Computed effects of mutations in a 70-residue minibinder against an SRPBCC domain-containing protein

The target is an SRPBCC domain-containing protein from an Armatimonadota bacterium, and the sequence used here may be one domain of it.

Target sequence: MNLQTVIIEREFAHPLEVIFRAFVDPEISTKWIAPDGFQCIENVNEARVGGISRTVLQDREGNTSVCEGNIIEFIENQEFEIEFWLQFGDFKIEGLKNKTTFKQSDLGTKVIVELLVPEGDFVTGATAGWNQSFDNLEKQLEQSS

Starting design, the first reference: SYTLEEYMFLSQFYEVYSADDLKSLIERTEEALKEAKEGGKIPPEQFRKNSKQIRKNLRKMKRRLKELEQ

In silico complex, binder last:
Amino acid sequence: MNLQTVIIEREFAHPLEVIFRAFVDPEISTKWIAPDGFQCIENVNEARVGGISRTVLQDREGNTSVCEGNIIEFIENQEFEIEFWLQFGDFKIEGLKNKTTFKQSDLGTKVIVELLVPEGDFVTGATAGWNQSFDNLEKQLEQSS
Amino acid sequence: SYTLEEYMFLSQFYEVYSADDLKSLIERTEEALKEAKEGGKIPPEQFRKNSKQIRKNLRKMKRRLKELEQ
Repeated sequence: MNLQTVIIEREFAHPLEVIFRAFVDPEISTKWIAPDGFQCIENVNEARVGGISRTVLQDREGNTSVCEGNIIEFIENQEFEIEFWLQFGDFKIEGLKNKTTFKQSDLGTKVIVELLVPEGDFVTGATAGWNQSFDNLEKQLEQSS
Repeated sequence: SYTLEEYMFLSQFYEVYSADDLKSLIERTEEALKEAKEGGKIPPEQFRKNSKQIRKNLRKMKRRLKELEQ
């Protein structure tokens, strides 16, 4: 299976430190990370190099998707990178990556999610899913202001 | 090409896709199911388990597509 890099970007009208914390604090990310049709039922983030990152999403029928791995880069208020595997039932893919970068912008904070995922329909799914998660984060931030 | 298990995973996310992407995914998922059935390369019990979930997901994707096109 060939892997490819895909980039999903979003600008948020909020300070960089607020956005960074929304990604790295699992009590916050639990509230927005799941796309439509899913609920986040477990969220672990040991925010340091070598720490564990684990997210479990459950669909309406109780099926679970697990993304779990290790943080391989972590720079406070700047970026992190996670190498992870994904599992759903008997299906498992290893060697995936998520590098997320936070940059100050004129309107607030630009987030750049750079994923290493299988080519083709996985790119479509990752793009659609992350854009929904970004929509949910925007809604959460507006509710908290 | 993707395996049946990969389409089983992708089809789980039927609520995130646009109508156009959903049409394409449905078509490729049905094709994968046909090829896996005719190819006989996976154990029969694994095929039955995976195909049961995929047919359920296909029904949900088609229902979702209908909702998006209303």

All structures and binding outcomes described here come from computational prediction; none has been measured.

The first design carries tyrosine in place of Phe13, in helix 1 of the binder, and is predicted to bind about as well as the reference. Phe13 packs against Pro35 and Phe38 of the target. Tyr13 keeps both of these contacts and adds a hydrogen bond to the target's Ser65, while the binder's Val16 also comes to rest on the target's Gly129. The likely reason for so small an effect is that the aromatic ring, which supplies the packing, is present in both versions. The extra hydrogen bond brings no visible gain, and the reference keeps Phe13.

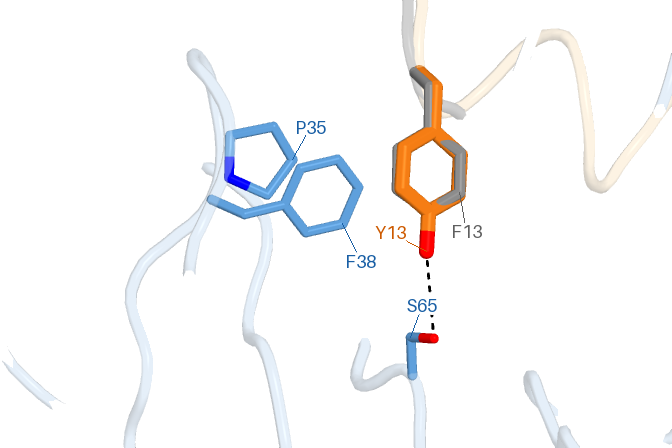
Close-up of tyrosine in place of Phe13, with the old side chain in gray, the new one in orange and target residues Pro35, Phe38 and Ser65 in blue. Dashes in these pictures mark polar contacts in a single prediction; the text follows the consensus of the predictions, so the two can differ.

In the next design, arginine in place of Gln12, also in helix 1, makes a better predicted binder. Gln12 packs on the target's Phe38 and Phe88 and hydrogen-bonds to Ser65. Arg12 retains all of that, then adds a salt bridge to the target's Asp59 and a hydrogen bond to the backbone of its Asn63. Elsewhere, Glu15 of the binder loses two hydrogen bonds, one to the backbone of the target's Gly37 and one made by its own backbone to Gln132. The gain plausibly reflects the pairing of a positive side chain with a negative target residue at no cost to the existing packing. Arg12 is carried forward in the reference.

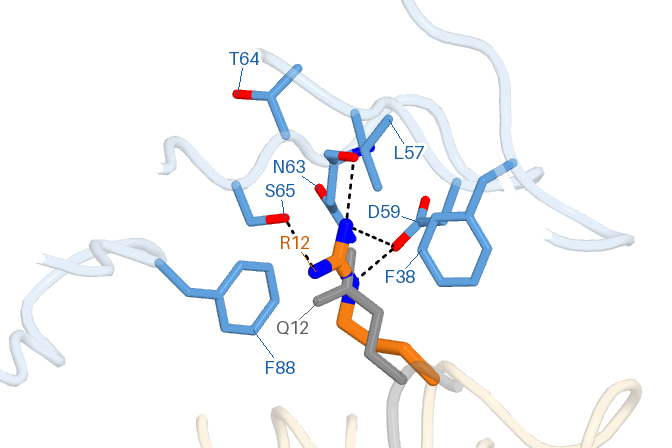
Close-up of arginine in place of Gln12, with target residues Phe38, Leu57, Asp59, Asn63, Thr64, Ser65 and Phe88.

Tryptophan in place of Arg28, in helix 2, leaves predicted binding essentially unchanged. Arg28 packs on the target's Asp121 and forms a salt bridge with it, whereas Trp28 has no lasting contact with the target. The surroundings shift as well: the binder's Tyr2 gives up its hydrogen bonds to the backbone of target residues Glu119, Asp121 and Phe122 and gains one to the side chain of Asp121, and Tyr17 now bonds to the Asp121 backbone. These changes may offset the lost salt bridge, though the contacts cannot prove it. Arg28 stays in the reference.

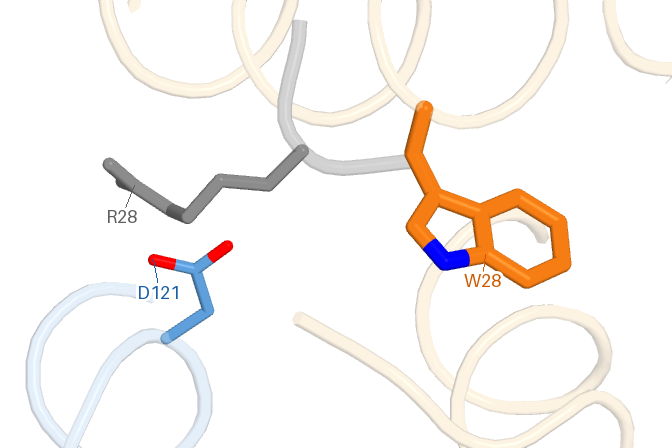
Close-up of tryptophan in place of Arg28, with target residue Asp121.

Two helix 1 mutations come together in the following design: leucine in place of Glu5 and methionine in place of Leu10. It is a far poorer predicted binder, and the model no longer places it on the target with any confidence. In the reference, Glu5 lies near the target's Asp90, a residue of like charge, while Leu10 packs on the target's Asp121 and Phe122. Removing the negative charge at position 5 might have been expected to help, and methionine is also nonpolar, so simple chemistry does not account for the size of the loss. Nor can it be assigned to either mutation. Both are dropped.

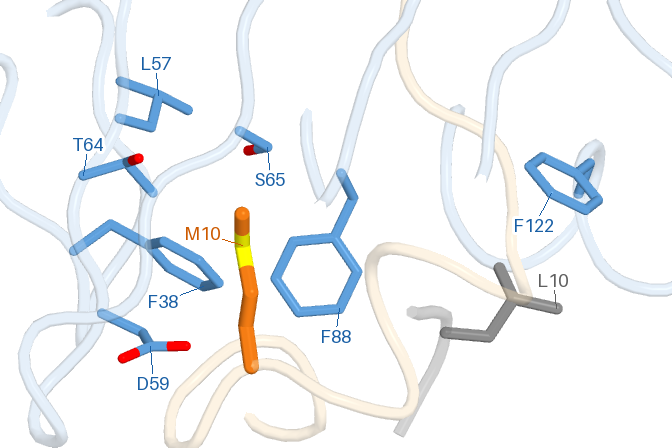
Close-up of methionine in place of Leu10, laid onto the earlier design's pose, with target residues Phe38, Leu57, Asp59, Thr64, Ser65, Phe88 and Phe122.

Serine in place of Phe9, again in helix 1, is predicted to impair binding severely. Phe9 packs on four target residues, Leu86, Phe88, Phe91 and Phe122, and Ser9 touches only Phe88. As the only mutation in this design, it ties the loss directly to position 9. A small polar side chain probably cannot replace a large aromatic one among so many nonpolar neighbors. The reference retains Phe9.

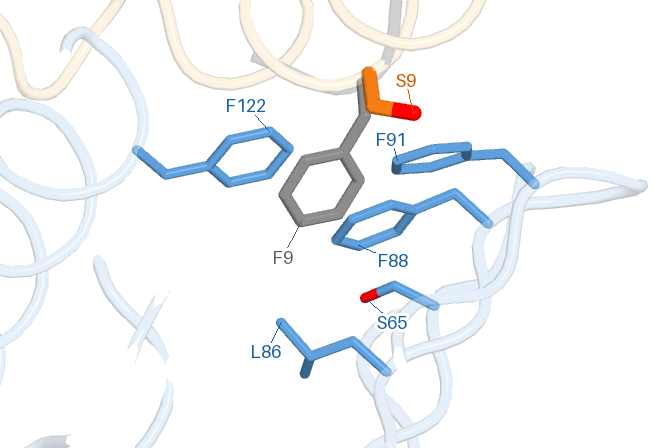
Close-up of serine in place of Phe9, with target residues Ser65, Leu86, Phe88, Phe91 and Phe122.

With leucine in place of Val16, near the end of helix 1, the design matches the reference in predicted binding. Both side chains pack on the target's Pro35, Ala128 and Gln132. The one recorded loss is at the neighboring Phe13, which no longer touches Pro35. Because leucine is nonpolar like valine and only slightly larger, the similar outcome is unsurprising. Val16 remains.

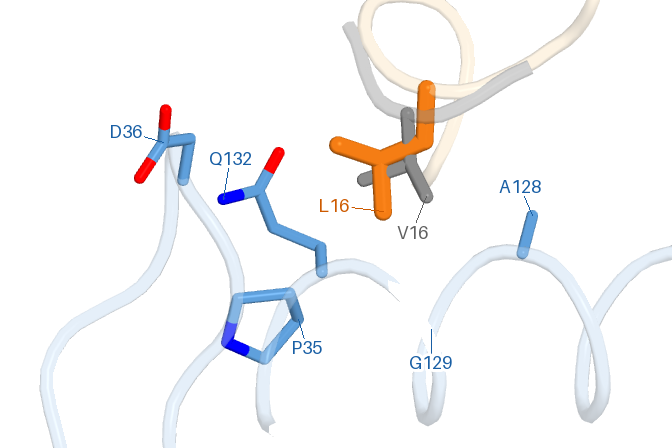
Close-up of leucine in place of Val16, with target residues Pro35, Asp36, Ala128, Gly129 and Gln132.

The next design pairs histidine in place of Tyr2, in the loop before helix 1, with lysine in place of Gln46, in helix 3. It is a better predicted binder than the reference. Tyr2 hydrogen-bonds to the backbone of the target's Glu119, Asp121 and Phe122 and packs on Gly120, Asp121 and Phe122; His2 makes only slight contact with Asp121. Gln46 has no steady contact with the target, whereas Lys46 packs on Asp90 and forms a salt bridge with it. That new pairing of opposite charges is a plausible source of the gain, but the two mutations are not separated. Both enter the reference.

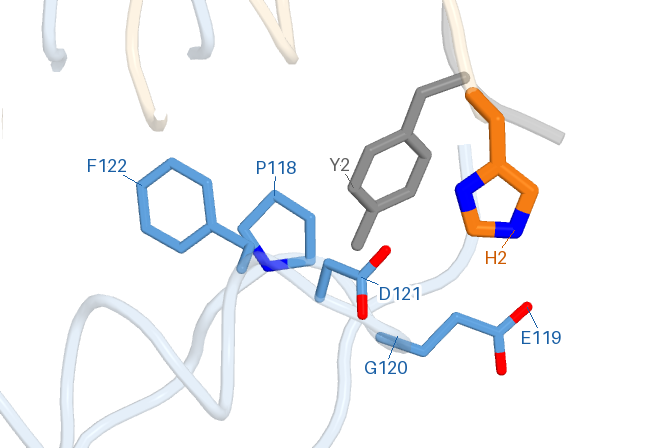
Close-up of histidine in place of Tyr2, with target residues Pro118, Glu119, Gly120, Asp121 and Phe122.

Three helix 1 mutations follow: proline in place of Glu5, leucine in place of Phe9 and glutamine in place of Glu15. Together they give a poorer predicted binder. Pro5 still packs on the target's Phe91, as Glu5 does. Leu9 holds on to Leu86, Phe88 and Phe91 but loses Phe122. Gln15 exchanges a salt bridge with the target's Arg60 for a hydrogen bond and also packs on Asp36. His2 gains contacts with Asp121 and Phe122, while Tyr7, Tyr17 and Lys46 each lose some packing. The loss of an aromatic ring and of a charge pair may both contribute, and their shares are unknown. None of the three is kept.

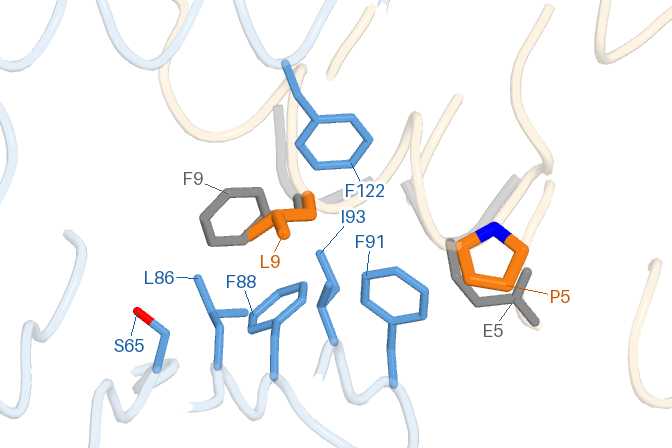
Close-up of leucine in place of Phe9 and proline in place of Glu5, with target residues Ser65, Leu86, Phe88, Phe91, Ile93 and Phe122.

Glutamate in place of Leu10, in helix 1, and isoleucine in place of Lys56, in helix 3, form a design that is a far poorer predicted binder, with no reliable placement on the target. In the reference, Leu10 packs on the target's Asp121 and Phe122, and Lys56 packs on Glu61 and forms a salt bridge with it. The pair of mutations puts a negative charge beside Asp121 and removes a positive one facing Glu61, and both changes look unfavorable. Which matters more cannot be told. The reference is unchanged.

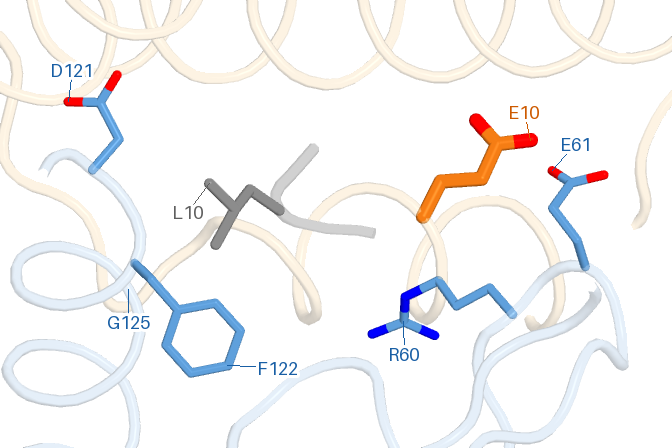
Close-up of glutamate in place of Leu10, laid onto the earlier design's pose, with target residues Arg60, Glu61, Asp121, Phe122 and Gly125.

Aspartate in place of Tyr7, in helix 1, is predicted to impair binding. Tyr7 hydrogen-bonds to the target's Asp121 and packs against it, and Asp7 has no steady contact with the target at all. Tyr17 also loses Ala128, and Leu25 loses Asp121, while Glu15 gains packing on Asp36. Since this mutation stands alone, the loss belongs to position 7, probably because a negative side chain is poorly suited to a site next to Asp121. Tyr7 is retained.

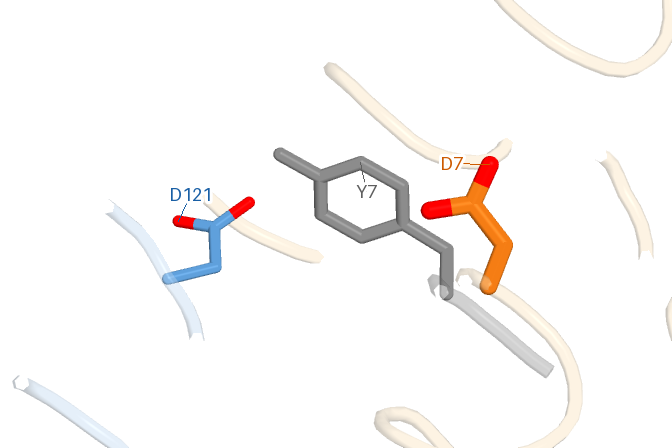
Close-up of aspartate in place of Tyr7, with target residue Asp121.

Alanine in place of Val16, isoleucine in place of Thr29 in helix 2 and leucine in place of Asn50 in helix 3 combine in a design that is predicted to improve binding. Ala16 packs on the target's Ala128 and Gln132, just as Val16 does. Positions 29 and 50 have no steady target contact before or after. His2 gains a hydrogen bond to the Asp121 backbone and packing on Asp121 and Phe122, while Glu15, Arg28 and Lys46 each lose a packing contact. The contacts do not single out a cause; an effect within the binder itself is possible at positions 29 and 50. All three mutations join the reference.

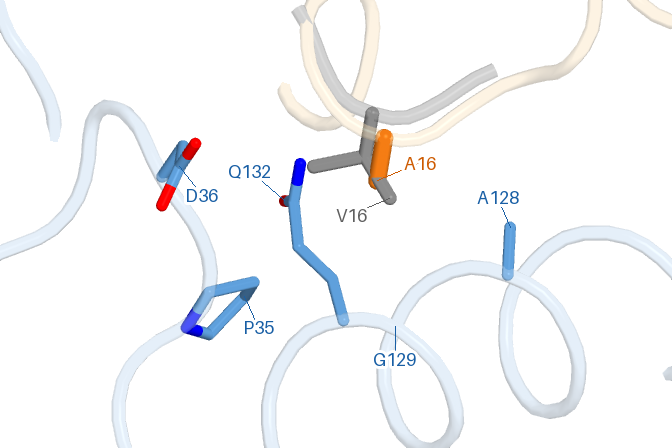
Close-up of alanine in place of Val16, with target residues Pro35, Asp36, Ala128, Gly129 and Gln132.

Glutamate in place of Tyr7, glutamate in place of Met8 and leucine in place of Phe13 all fall in helix 1, and the design that holds them is a far poorer predicted binder without a dependable pose. The residues replaced touch separate parts of the target: Tyr7 contacts Asp121, Met8 packs on Phe88, and Phe13 packs on Pro35 and Phe38. Two added negative charges, one near Asp121 and one at an aromatic contact, are a likely problem, but the three effects cannot be separated. The reference stands.

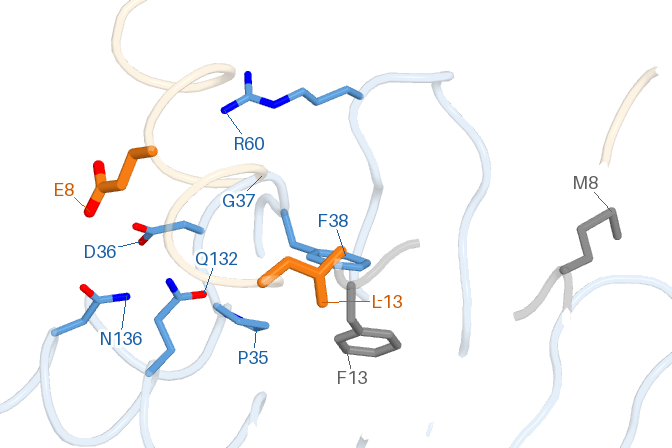
Close-up of leucine in place of Phe13 and glutamate in place of Met8, laid onto the earlier design's pose, with target residues Pro35, Asp36, Gly37, Phe38, Arg60, Gln132 and Asn136.

The next design has tyrosine in place of His2 and valine in place of Ala16, which returns both positions to their starting residues. It is a poorer predicted binder, although its list of contacts grows. Tyr2 hydrogen-bonds to the backbone of the target's Glu119, Asp121 and Phe122, where His2 reaches only that of Asp121, and Val16 adds packing on Pro35. Glu15 and Arg28 gain packing too. The contacts therefore do not explain the loss, and it may come from either position. His2 and Ala16 stay.

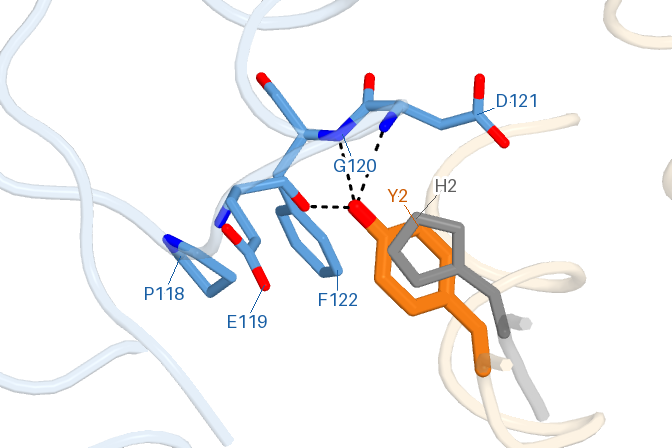
Close-up of tyrosine in place of His2, with target residues Pro118, Glu119, Gly120, Asp121 and Phe122.

Valine in place of Phe9 and methionine in place of Leu25, in helix 2, together are predicted to impair binding. Val9 keeps the target's Phe88 and Phe91 but loses Leu86 and Phe122. Met25 keeps Asp121 and adds Thr124. Nearby, Met8 no longer packs on Phe88, and Arg12 loses packing on Phe38 and Asp59 while gaining some on Asn63. The smaller side chain at position 9 is the likelier culprit, given the lost contacts, though the pairing leaves some doubt. Neither mutation is adopted.

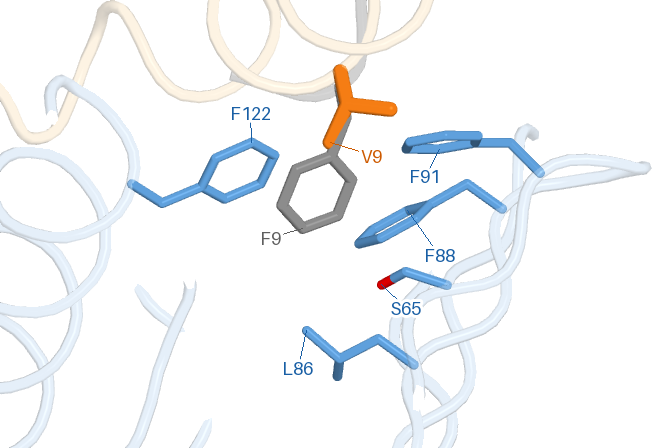
Close-up of valine in place of Phe9, with target residues Ser65, Leu86, Phe88, Phe91 and Phe122.

Glutamine in place of Glu5, tryptophan in place of Phe9 and serine in place of Arg12 yield another poorer predicted binder. Gln5 still packs on the target's Phe91. Trp9 keeps Leu86, Phe88 and Phe122 but not Phe91. Ser12 makes only faint contact with Phe38 and Asp59, so the salt bridge to Asp59 and the hydrogen bonds to Ser65 and the Asn63 backbone all disappear. Losing the positive charge at position 12 is a reasonable explanation, but not an isolated one. The reference keeps its original three residues.

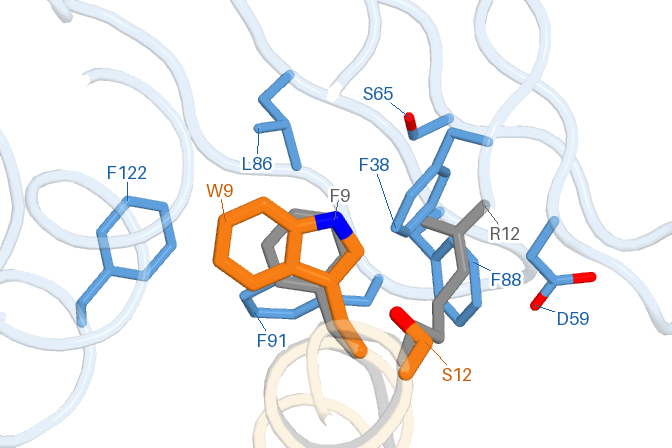
Close-up of tryptophan in place of Phe9 and serine in place of Arg12, with target residues Phe38, Asp59, Ser65, Leu86, Phe88, Phe91 and Phe122.

Leucine in place of Glu6, threonine in place of Ala16 and leucine in place of Tyr17, in the loop after helix 1, also make a poorer predicted binder when combined. Leu6 keeps the target's Phe91 but loses Phe122. Thr16 gains Pro35 and loses Ala128, retaining Gln132. Leu17 leaves only weak contact with Thr124, Gly125 and Ala128, on which Tyr17 packs. His2 loses its recorded contacts as well. The smaller, non-aromatic side chain at position 17 may weaken packing there, but the blame cannot be divided. None is carried forward.

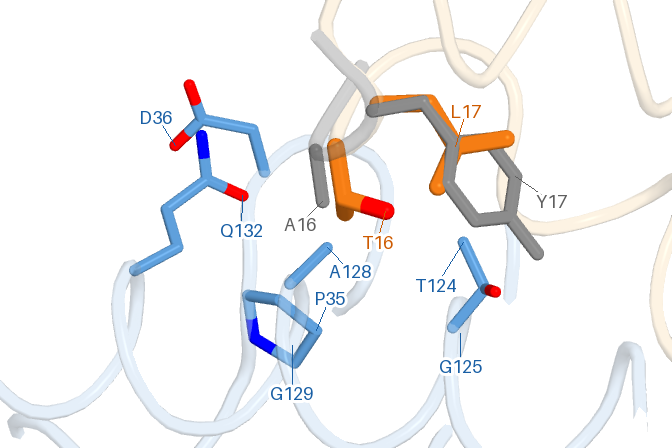
Close-up of threonine in place of Ala16 and leucine in place of Tyr17, with target residues Pro35, Asp36, Thr124, Gly125, Ala128, Gly129 and Gln132.

The best design overall is thus the reference that carries His2, Arg12, Ala16, Ile29, Lys46 and Leu50. It is a far better predicted binder than the starting design, and its interface is modelled with confidence.

Best design: SHTLEEYMFLSRFYEAYSADDLKSLIERIEEALKEAKEGGKIPPEKFRKLSKQIRKNLRKMKRRLKELEQ

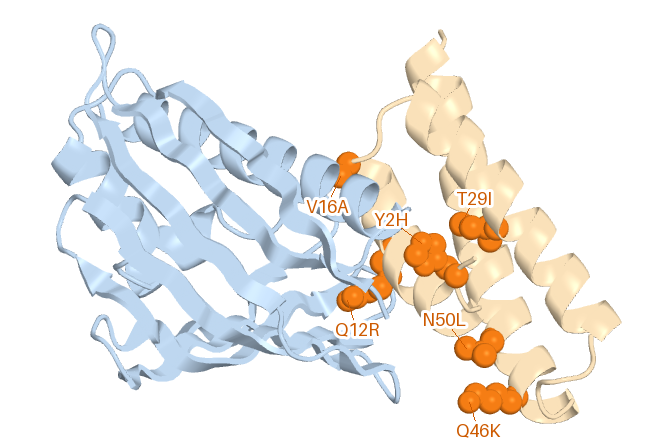
The whole complex of the best design, with the target in pale blue, the binder in pale orange and the side chains that differ from the start as orange spheres.

Taken together, the predictions favor a binder whose first helix presents a nonpolar, largely aromatic face to this target. Position 9 is the clearest case: phenylalanine fits among Leu86, Phe88, Phe91 and Phe122, serine alone is severely damaging, and leucine, valine and tryptophan appear only in poorer designs. Position 13 accepts phenylalanine or tyrosine against Pro35 and Phe38. Leucine is the favored residue at position 10, since both designs that change it lose their pose, though each carries a second mutation. Next to Asp121, position 7 favors tyrosine and should not be made acidic.

Charge matters around this core. Arginine at position 12, facing Asp59, is the best-supported improvement because it was tested alone. Lysine at position 46, near Asp90, and at position 56, near Glu61, follows the same logic with less certainty. Not every salt bridge is essential, however, as the loss of the one from Arg28 to Asp121 costs nothing noticeable. Position 16 suits a small or medium nonpolar side chain; alanine is present in the best design, but its own contribution is unproven, as is that of histidine at position 2. The main things to avoid are polar or shrunken replacements at position 9, added negative charge near Asp121, and the assumption that more contacts always mean stronger predicted binding.